User: The target is an NAD-dependent epimerase/dehydratase family protein from Salicibibacter halophilus. Where does this 63-residue minibinder sit on it?

Target: MNGLKEMTGSSLTQMRVLVIGAGGAARAVSTVLARHGVEQLAITNRTTARAAELKENLARYINVDVLDKPSARRLLSSFDLVINTTSLGMNEADALPMDIEDMKRDVYLSDLIYNPLQTRWLEIGQPKAKAIQNGLSMFIEQAALAYEIWTEKRADRVFMSRMIREEMEQNETKQ

Starting binder: DEEIEYFKRKLEDERRLVIRYAEKSDDPEDDLRKLLKAMRDLRKEARKIKNDEVQEYFYFTFP

A model of the two together, with the target as the first chain:
């Protein structure tokens, strides 16, 4: 949540959000967004059954729009924030989670994948998006909170981010 | 079911190791390296299990 607020300039309550995916990561992200009270929450997934189940689970917080892929594409220009929660993009041969050509200018794009740090999806969207975010900031915040809760010591988030980025660069060189 | 309990136990094992190391260590950067390794391993395990409940648990445990 804090990573998304940092990217968007603090207020998610005015955002119309499209979540791509309906698996466990999508459920977690969508629940946080619903409790926060975004302007609109939509979910698009290849199979509607899992998205519909998630809609029912979140109904006490927000009405969730379940969109098939053609509908999400048609409405794409209406969303302020688009979040990929699928694993599509972890491998070079993966298909894109969604074609985002029709997104509006100044959209925010968030991808939960952090390895690679910039997926093909984010690369394609970057010239038109207001900001892009990979999954590293969310992972770092998650790890930092765990450390602070578990050990009662402070976690240096800047150091953690630097260390992960350096390890990823080293791994890419080694391959 | 069995997958979620397996994952919870693995997470608790990692938690105990991180706490134990932090109690003995005088090197905060090394403590964080251990933590980050633990968290990366847990994320990989959650992904490999391909269970929506496990993945949701992982993401909710550390809001």
């Amino acid at each position: 949540m804090n990573g998304l607020k940092e990217m968007t300039g603090s207020s998610l309550t005015q955002m119309r959000v499209l979540v791509i995916g309906a698996g466990g990561a999508a459920r977690a992200v969508s629940t946080v967004l619903a409790r926060h009270g975004v302007e609109q929450l939509a979910i698009t997934n290849r199979t509607t059954a899992r998205a519909a189940e998630l809609k029912e689970n979140l109904a006490r917080y927000i009405n969730v729009d379940v969109l098939d892929k053609p509908s999400a594409r048609r409405l794409l220009s209406s969303f302020d924030l688009v979040i990929n929660t699928t694993s599509l993009g972890m491998n070079e041969a993966d298909a894109l989670p969604m074609d985002i050509e029709d997104m509006k200018r100044d959209v925010y794009l968030s991808d939960l994948i952090y390895n690679p740090l910039q997926t093909r999806w984010l690369e394609i969207g970057q010239p038109k998006a207001k900001a892009i975010q990979n999954g590293l900031s969310m992972f770092i915040e998650q790890a930092a909170l765990a450390y602070e809760i578990w050990t009662e010591k402070r976690a240096d988030r800047v150091f953690m981010s630097r260390m992960i980025r350096e390890e990823m660069e080293q791994n890419e060189t080694k391959q | 079911d069995e997958e979620i309990e397996y994952f919870k136990r693995k997470l608790e094992d990692e938690r105990r190791l991180v706490i134990r190391y932090a109690e003995k260590s005088d090197d905060p950067e090394d403590d964080l390296r251990k933590l980050l390794k633990a968290m990366r391993d847990l994320r990989k395990e959650a992904r490999k299990i391909k269970n929506d409940e496990v993945q949701e648990y992982f993401y909710f445990t550390f809001p």

Reply: Its three helices lie across a site made of target helices and adjoining loops. Every structure and binding outcome here is a computer prediction, with nothing measured.

User: What does p.Arg15Val/p.Arg33Asn/p.Leu35His do?

Reply: Binder Arg15 rests on target Trp150, Arg33 on target Met163, and Leu35 on target Ala143, Tyr147 and Trp150. The variant ranks far worse than the start, which remains the incumbent, the best design so far. No reliable bound arrangement emerges. Polar histidine may suit that hydrophobic patch poorly, though the mutations cannot be separated.

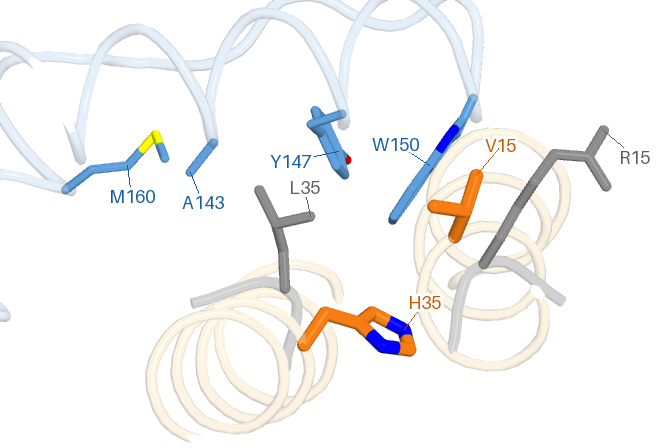
Binder p.Leu35His/p.Arg15Val overlaid on the earlier pose near target Tyr147 and Trp150, with old side chains gray, new ones orange and target residues blue. Each close-up shows one of several predicted models, with close polar atoms joined by dashes; some don't hold up in repeat predictions, and the text doesn't count them.

User: And p.Ala22Gln/p.Leu36Met/p.Asp52Glu?

Reply: Binder Ala22 meets target Thr151 and Lys153, Leu36 nestles among target Met160, Met163 and Ile164, and Asp52 contacts target Gly23, Gly24 and Arg50. Predicted binding is greatly reduced, and the binder's placement becomes uncertain. Each replacement is longer, so crowding is plausible.

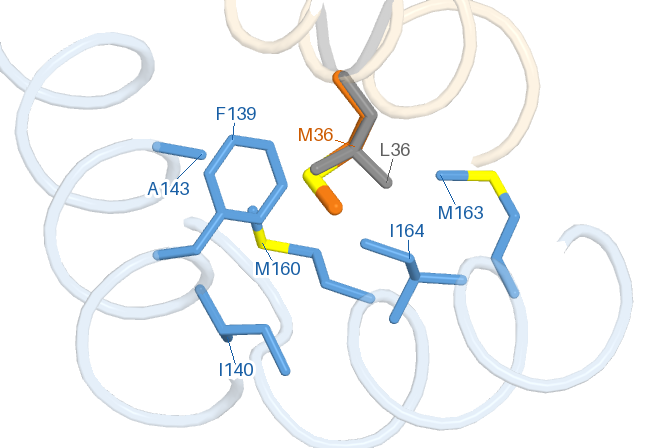
Binder p.Leu36Met beside target Met160, Met163 and Ile164.

User: What about p.Glu56Phe?

Reply: Binder Glu56 touches target Gly24 and forms a salt bridge with target Arg27. This variant ranks better and becomes the incumbent. The ring covers target Gly24, Arg27 and Ala28, while binder Glu53 takes over the salt bridge and Pro63 reaches target Ile149. Added nonpolar contact with the charge pairing preserved probably outweighs losses such as binder Asp52's hydrogen bond to target Gly24.

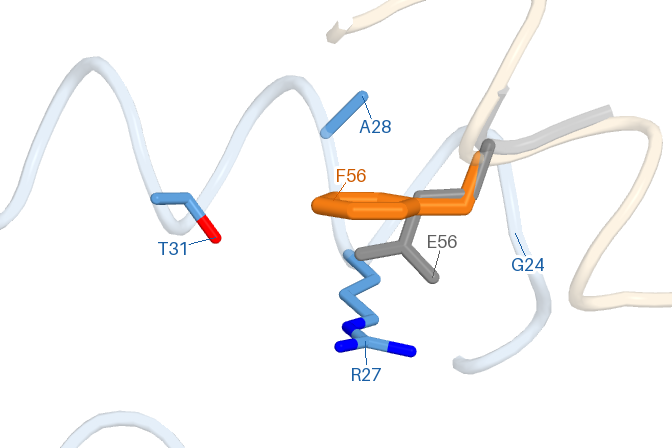
Binder p.Glu56Phe with target Gly24, Arg27 and Ala28.

User: How does p.Ile19Gln/p.Arg40Gly/p.Tyr59Phe fare?

Reply: Binder Ile19 touches target Trp150, Arg40 lies on target Phe139 and pairs with Glu167, and Tyr59 meets target Ala25 and Met138. It ranks far worse. Gln19 and Phe59 keep their partners, but Gly40 loses the salt bridge and hardly reaches the target. Glycine may also destabilize the binder's second helix.

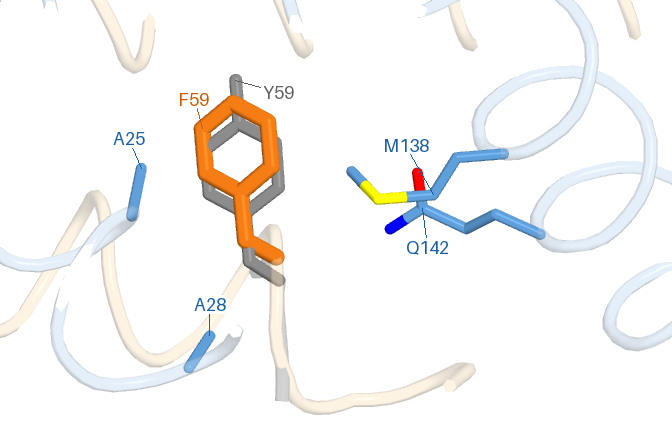
Binder p.Tyr59Phe near target Ala25 and Met138.

User: What happens with p.Leu35Met/p.Asp52Glu/p.Phe56Met?

Reply: Binder Leu35 sits by target Tyr147 and Trp150, Asp52 pairs with target Arg50, and Phe56 covers target Gly24, Arg27 and Ala28. Predicted binding is sharply reduced. Met35 and Glu52 retain the old contacts, but Met56 reaches only target Arg27, and binder Glu53 loses its salt bridge. Losing the ring's broad face likely contributes.

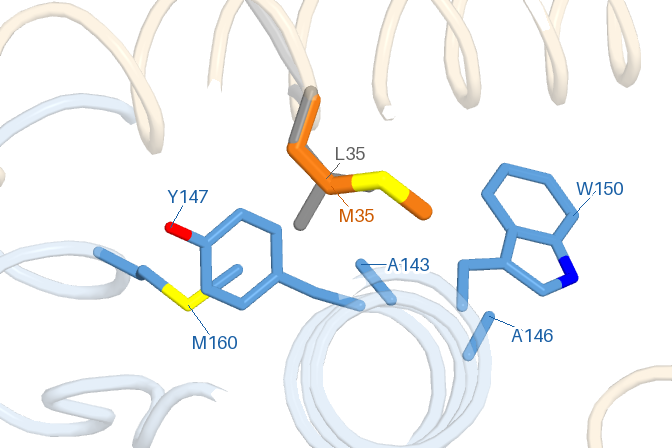
Binder p.Leu35Met among target Ala143, Ala146, Tyr147 and Trp150.

User: And p.Glu29Gln/p.Phe60Asn/p.Phe62Leu?

Reply: Binder Glu29 touches target Phe159, Phe60 spans target Ala28, Thr31 and Val32, and Phe62 meets target Gln142, Ala146 and Trp150. The variant ranks worse. Gln29 keeps its contact, but Asn60 merely grazes target Ala28, and Leu62 loses Ala146 and a backbone hydrogen bond to Gln142. The smaller side chains probably leave nonpolar surface uncovered.

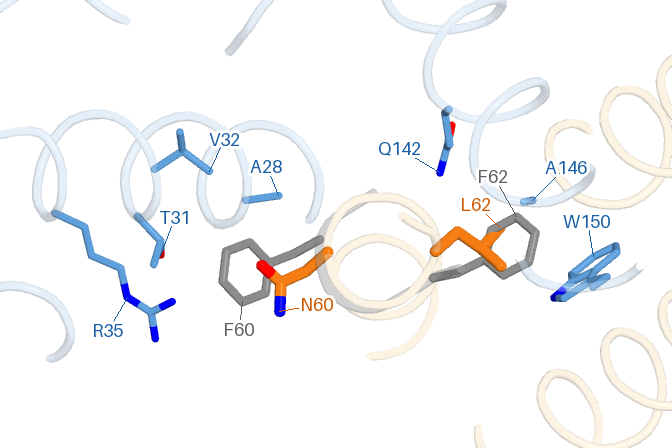
Binder p.Phe62Leu/p.Phe60Asn with target Ala28, Val32, Gln142 and Trp150.

User: What comes of p.Arg40Tyr/p.Arg43Met/p.Phe56Tyr?

Reply: Binder Arg40 pairs with target Glu167, and Phe56 lies over target Arg27. Binder Arg43 hydrogen-bonds to the backbone of target Leu112 while leaning on Tyr114 and Phe139. Predicted binding is reduced. Tyr56 keeps the ring's contacts and Tyr40 gains a hydrogen bond to target Asn115, but both arginines' polar links disappear, which may cost more.

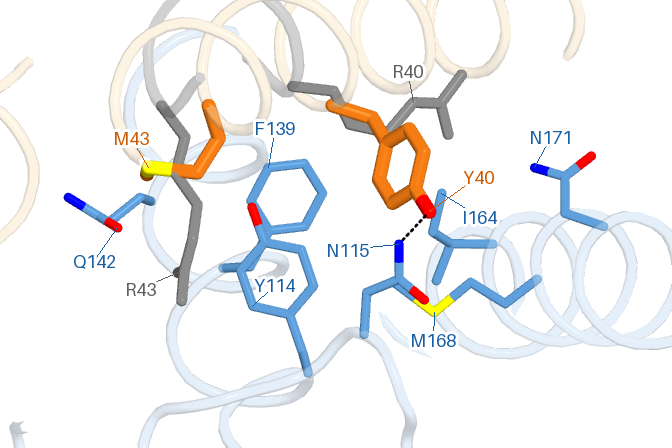
Binder p.Arg40Tyr/p.Arg43Met near target Tyr114, Asn115 and Phe139.

User: How about p.Arg15Gln/p.Ala22Ile/p.Arg43Gln?

Reply: Binder Arg15 touches target Trp150, Ala22's backbone bonds to target Lys153, and Arg43 bonds to target Leu112. This ranks worse. Gln15 stays on Trp150, Ile22 adds target Tyr147, and Gln43 bonds to target Tyr114. Both original hydrogen bonds are gone, and the new contacts apparently fail to compensate.

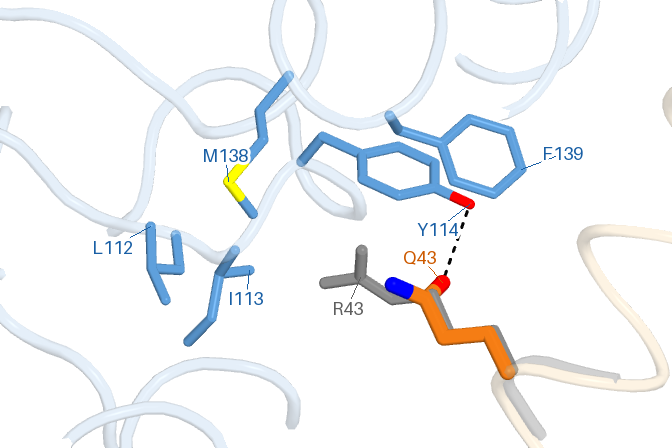
Binder p.Arg43Gln beside target Leu112, Tyr114 and Phe139.

User: And p.Glu29Val/p.Asp31Met/p.Arg43Leu?

Reply: Binder Glu29 meets target Phe159, Asp31 meets target Tyr147, and Arg43 reaches the target loop carrying Leu112 and Tyr114. Predicted binding is reduced. Val29 and Met31 keep their partners, but Leu43 holds only target Phe139. Arginine's length and hydrogen-bonding tip seem useful here, although no variant changes it alone.

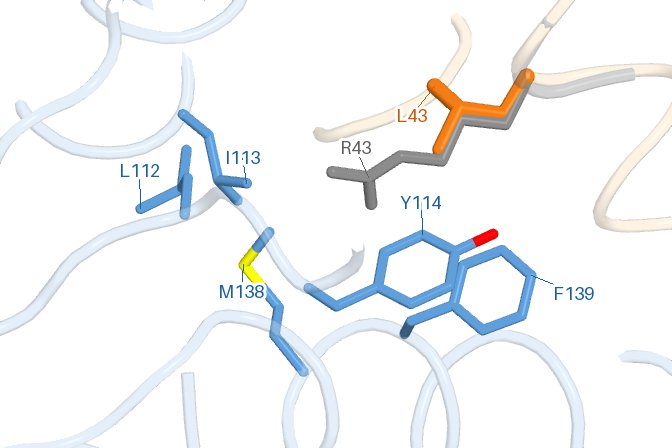
Binder p.Arg43Leu with target Leu112, Tyr114 and Phe139.

User: What does p.Arg15Gln/p.Gln55Val/p.Phe58Tyr do?

Reply: Binder Arg15 contacts target Trp150, Gln55 contacts target Gly24, and Phe58 rests against target Gln142, hydrogen-bonding through its own backbone. The variant ranks far worse. Gln15 and Val55 stay engaged, but Tyr58 leaves Gln142 and only brushes target Phe139, which binder Arg43 no longer touches. The added hydroxyl may not fit.

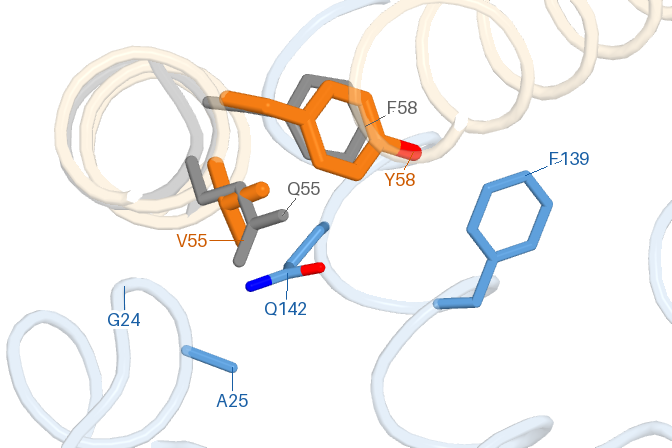
Binder p.Gln55Val/p.Phe58Tyr near target Gly24, Ala25, Phe139 and Gln142.

User: What about p.Glu29Gln/p.Arg33Glu/p.Leu35Gln?

Reply: Binder Glu29 touches target Phe159, Arg33 touches target Met163, and Leu35 sits against target Ala143, Tyr147 and Trp150. Predicted binding is greatly reduced, with no dependable placement. A polar group in leucine's hydrophobic spot is again suspect, though the charge reversal at binder position 33 could also matter.

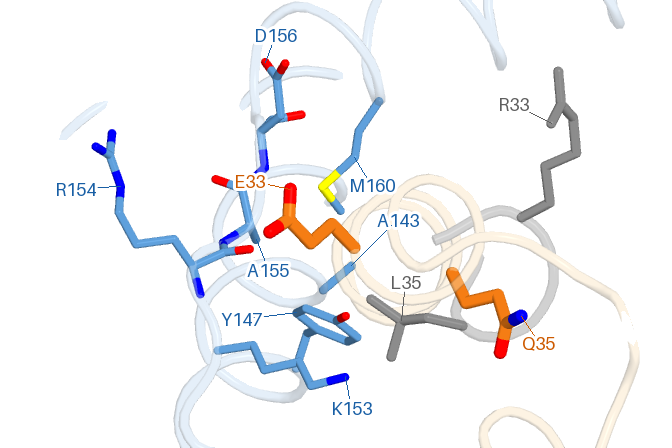
Binder p.Leu35Gln/p.Arg33Glu overlaid on the earlier pose near target Ala143, Tyr147 and Met160.

User: And p.Phe62Tyr?

Reply: Binder Phe62, in the terminal loop, touches target Gln142, Ala146 and Trp150. The mutation ranks far worse. Tyr62 keeps Gln142 and Trp150 but loses Ala146, and binder Pro63 leaves target Ile149. The hydroxyl probably lacks room or a partner there.

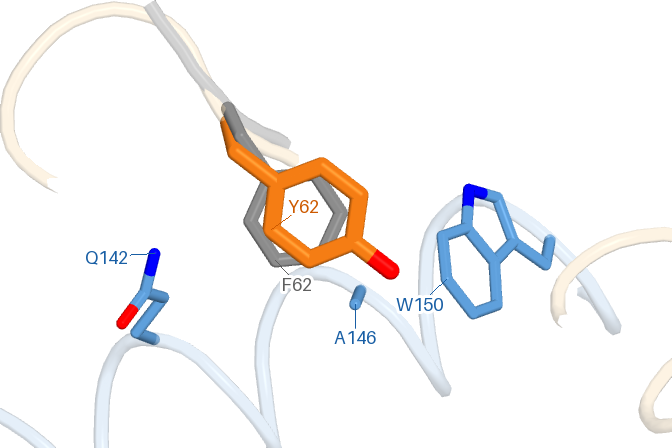
Binder p.Phe62Tyr against target Gln142, Ala146 and Trp150.

User: How does p.Leu36Arg fare?

Reply: Binder Leu36 is tucked among target Met160, Met163 and Ile164. Predicted binding is sharply reduced, and no trustworthy complex results. Burying a long, charged side chain among hydrophobic residues is the likely problem.

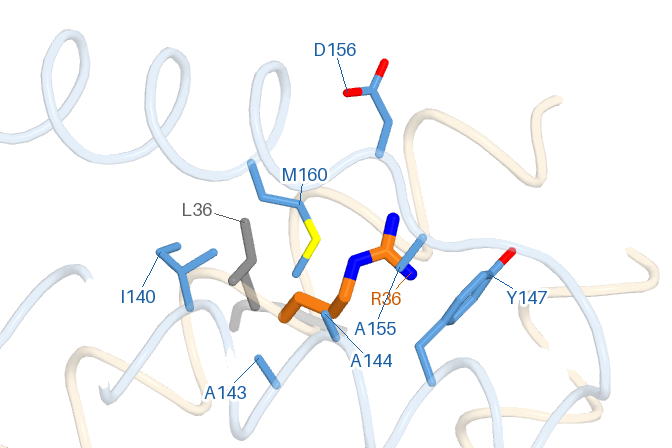
Binder p.Leu36Arg overlaid on the earlier pose near target Ile140, Tyr147 and Met160.

User: What happens with p.Arg40Lys/p.Phe56Met/p.Phe60Ile?

Reply: Binder Arg40 pairs with target Glu167, while Phe56 and Phe60 line the target helix from Gly24 to Val32. It ranks far worse. Lys40 preserves the salt bridge, but Met56 keeps only target Arg27 and Ile60 only target Ala28. That suggests the missing rings are responsible.

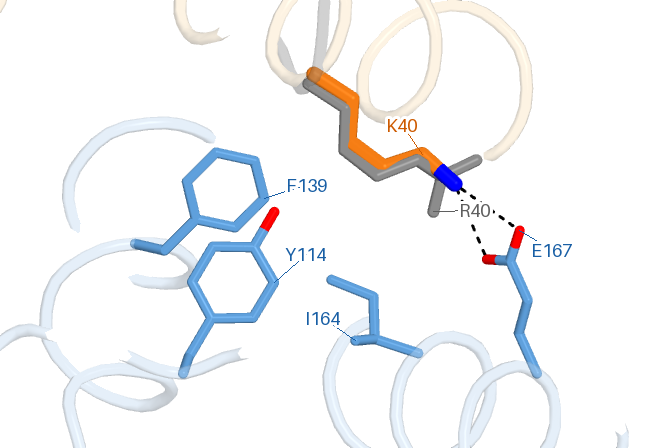
Binder p.Arg40Lys beside target Phe139 and Glu167.

User: And p.Asp31Asn/p.Leu32Gln/p.Phe60Tyr?

Reply: Binder Asp31 touches target Tyr147; Leu32 meets target Tyr147, Ala155, Asp156, Phe159 and Met160; and Phe60 spans target Ala28, Thr31 and Val32. Predicted binding is improved, making this the incumbent. Asn31 keeps its contact, and Gln32 retains much of leucine's packing while hydrogen-bonding to the Asp156 backbone. Tyr60 keeps the ring's contacts and bonds to target Arg35. Either new bond could contribute.

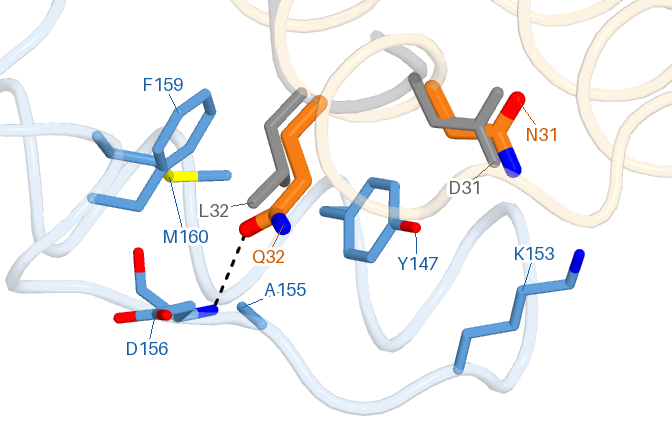
Binder p.Leu32Gln/p.Asp31Asn with target Tyr147, Asp156 and Phe159.

User: What comes of p.Leu17Ala/p.Arg40Gln/p.Gln55Glu?

Reply: Binder Leu17 has no lasting target contact, Arg40 meets target Phe139, Ile164 and Glu167, and Gln55 touches target Gly24. The variant ranks better and takes over as incumbent. Ala17 stays uninvolved, and Gln40 trades the Glu167 salt bridge for a hydrogen bond. Glu55 bonds to the backbone of target Gly24 and Ala25. Free amide groups at a helix's start suit a carboxylate, which may explain the gain.

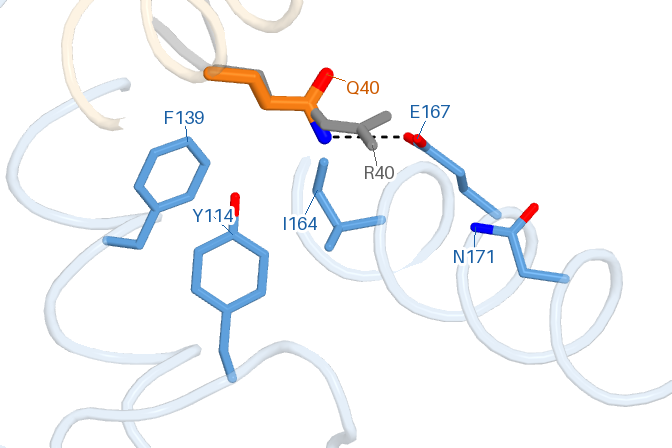
Binder p.Arg40Gln near target Phe139, Ile164 and Glu167.

User: How about p.Arg15His/p.Gln40Leu/p.Phe56Ile?

Reply: Binder Arg15 rests on target Trp150, Gln40 bonds to target Glu167, and Phe56 covers target Gly24, Arg27 and Ala28. Predicted binding is greatly reduced. His15 keeps its contact, but Leu40 cannot make the hydrogen bond, Ile56 reaches only target Ala28, and binder Arg43 releases target Leu112. These losses probably add up.

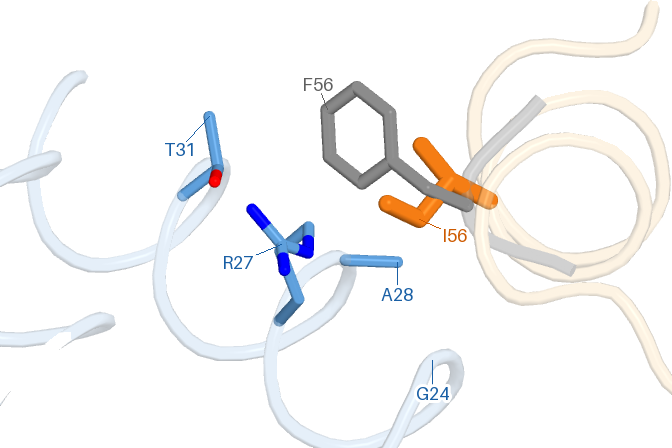
Binder p.Phe56Ile with target Gly24, Arg27 and Ala28.

User: And p.Ile4Met/p.Ile19Val/p.Thr61Arg?

Reply: Binder Ile19 touches target Trp150, while Ile4 and Thr61 make no persistent target contact. This ranks better and becomes the incumbent. Val19 still meets Trp150, and neither Met4 nor Arg61 gains a steady partner, so the contacts do not explain the improvement.

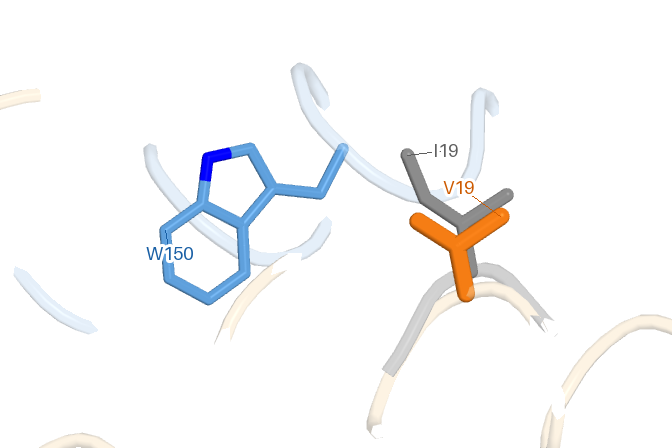
Binder p.Ile19Val against target Trp150.

User: Which design ranks best overall?

Reply: That incumbent, whose predicted binding is greatly improved over the start. It carries p.Ile4Met/p.Leu17Ala/p.Ile19Val/p.Asp31Asn/p.Leu32Gln/p.Arg40Gln/p.Gln55Glu/p.Glu56Phe/p.Phe60Tyr/p.Thr61Arg, and its interface is modelled with confidence.

Final binder: DEEMEYFKRKLEDERRAVVRYAEKSDDPEDNQRKLLKAMQDLRKEARKIKNDEVEFYFYYRFP

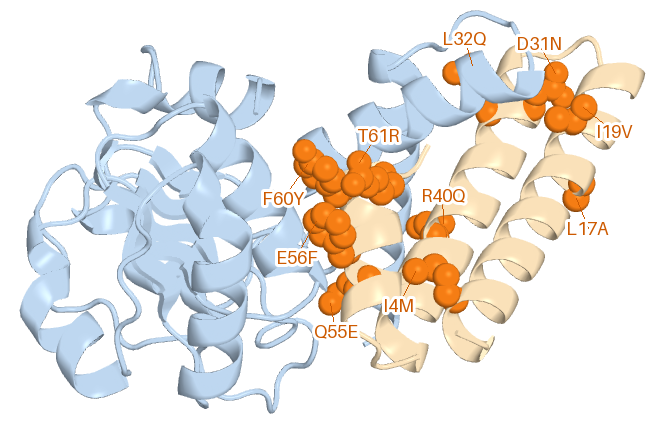
The whole final complex, with the target pale blue, the binder pale orange and side chains that differ from the start as orange spheres.

User: What does this target want from a binder?

Reply: The predictions favor a hydrophobic center, with binder Leu35 against target Tyr147 and Trp150, and Leu36 among target Met160, Met163 and Ile164. They also favor aromatic rings at binder positions 56 and 60, along the target helix bearing Ala28, and phenylalanine at 58 and 62, beside target Gln142.

Around that center, they favor hydrogen bonds: binder Gln32, Arg43 and Glu55 to the target backbone, Gln40 to target Glu167, and Tyr60 to target Arg35.

In the binder, they disfavor arginine at 36, tyrosine at 62 and, less certainly, polar residues at 35, glycine at 40, tyrosine at 58 and nonaromatic replacements at 56 or 60. Only positions 36, 56 and 62 are tested by single mutations, so the other preferences are inferred from combined changes.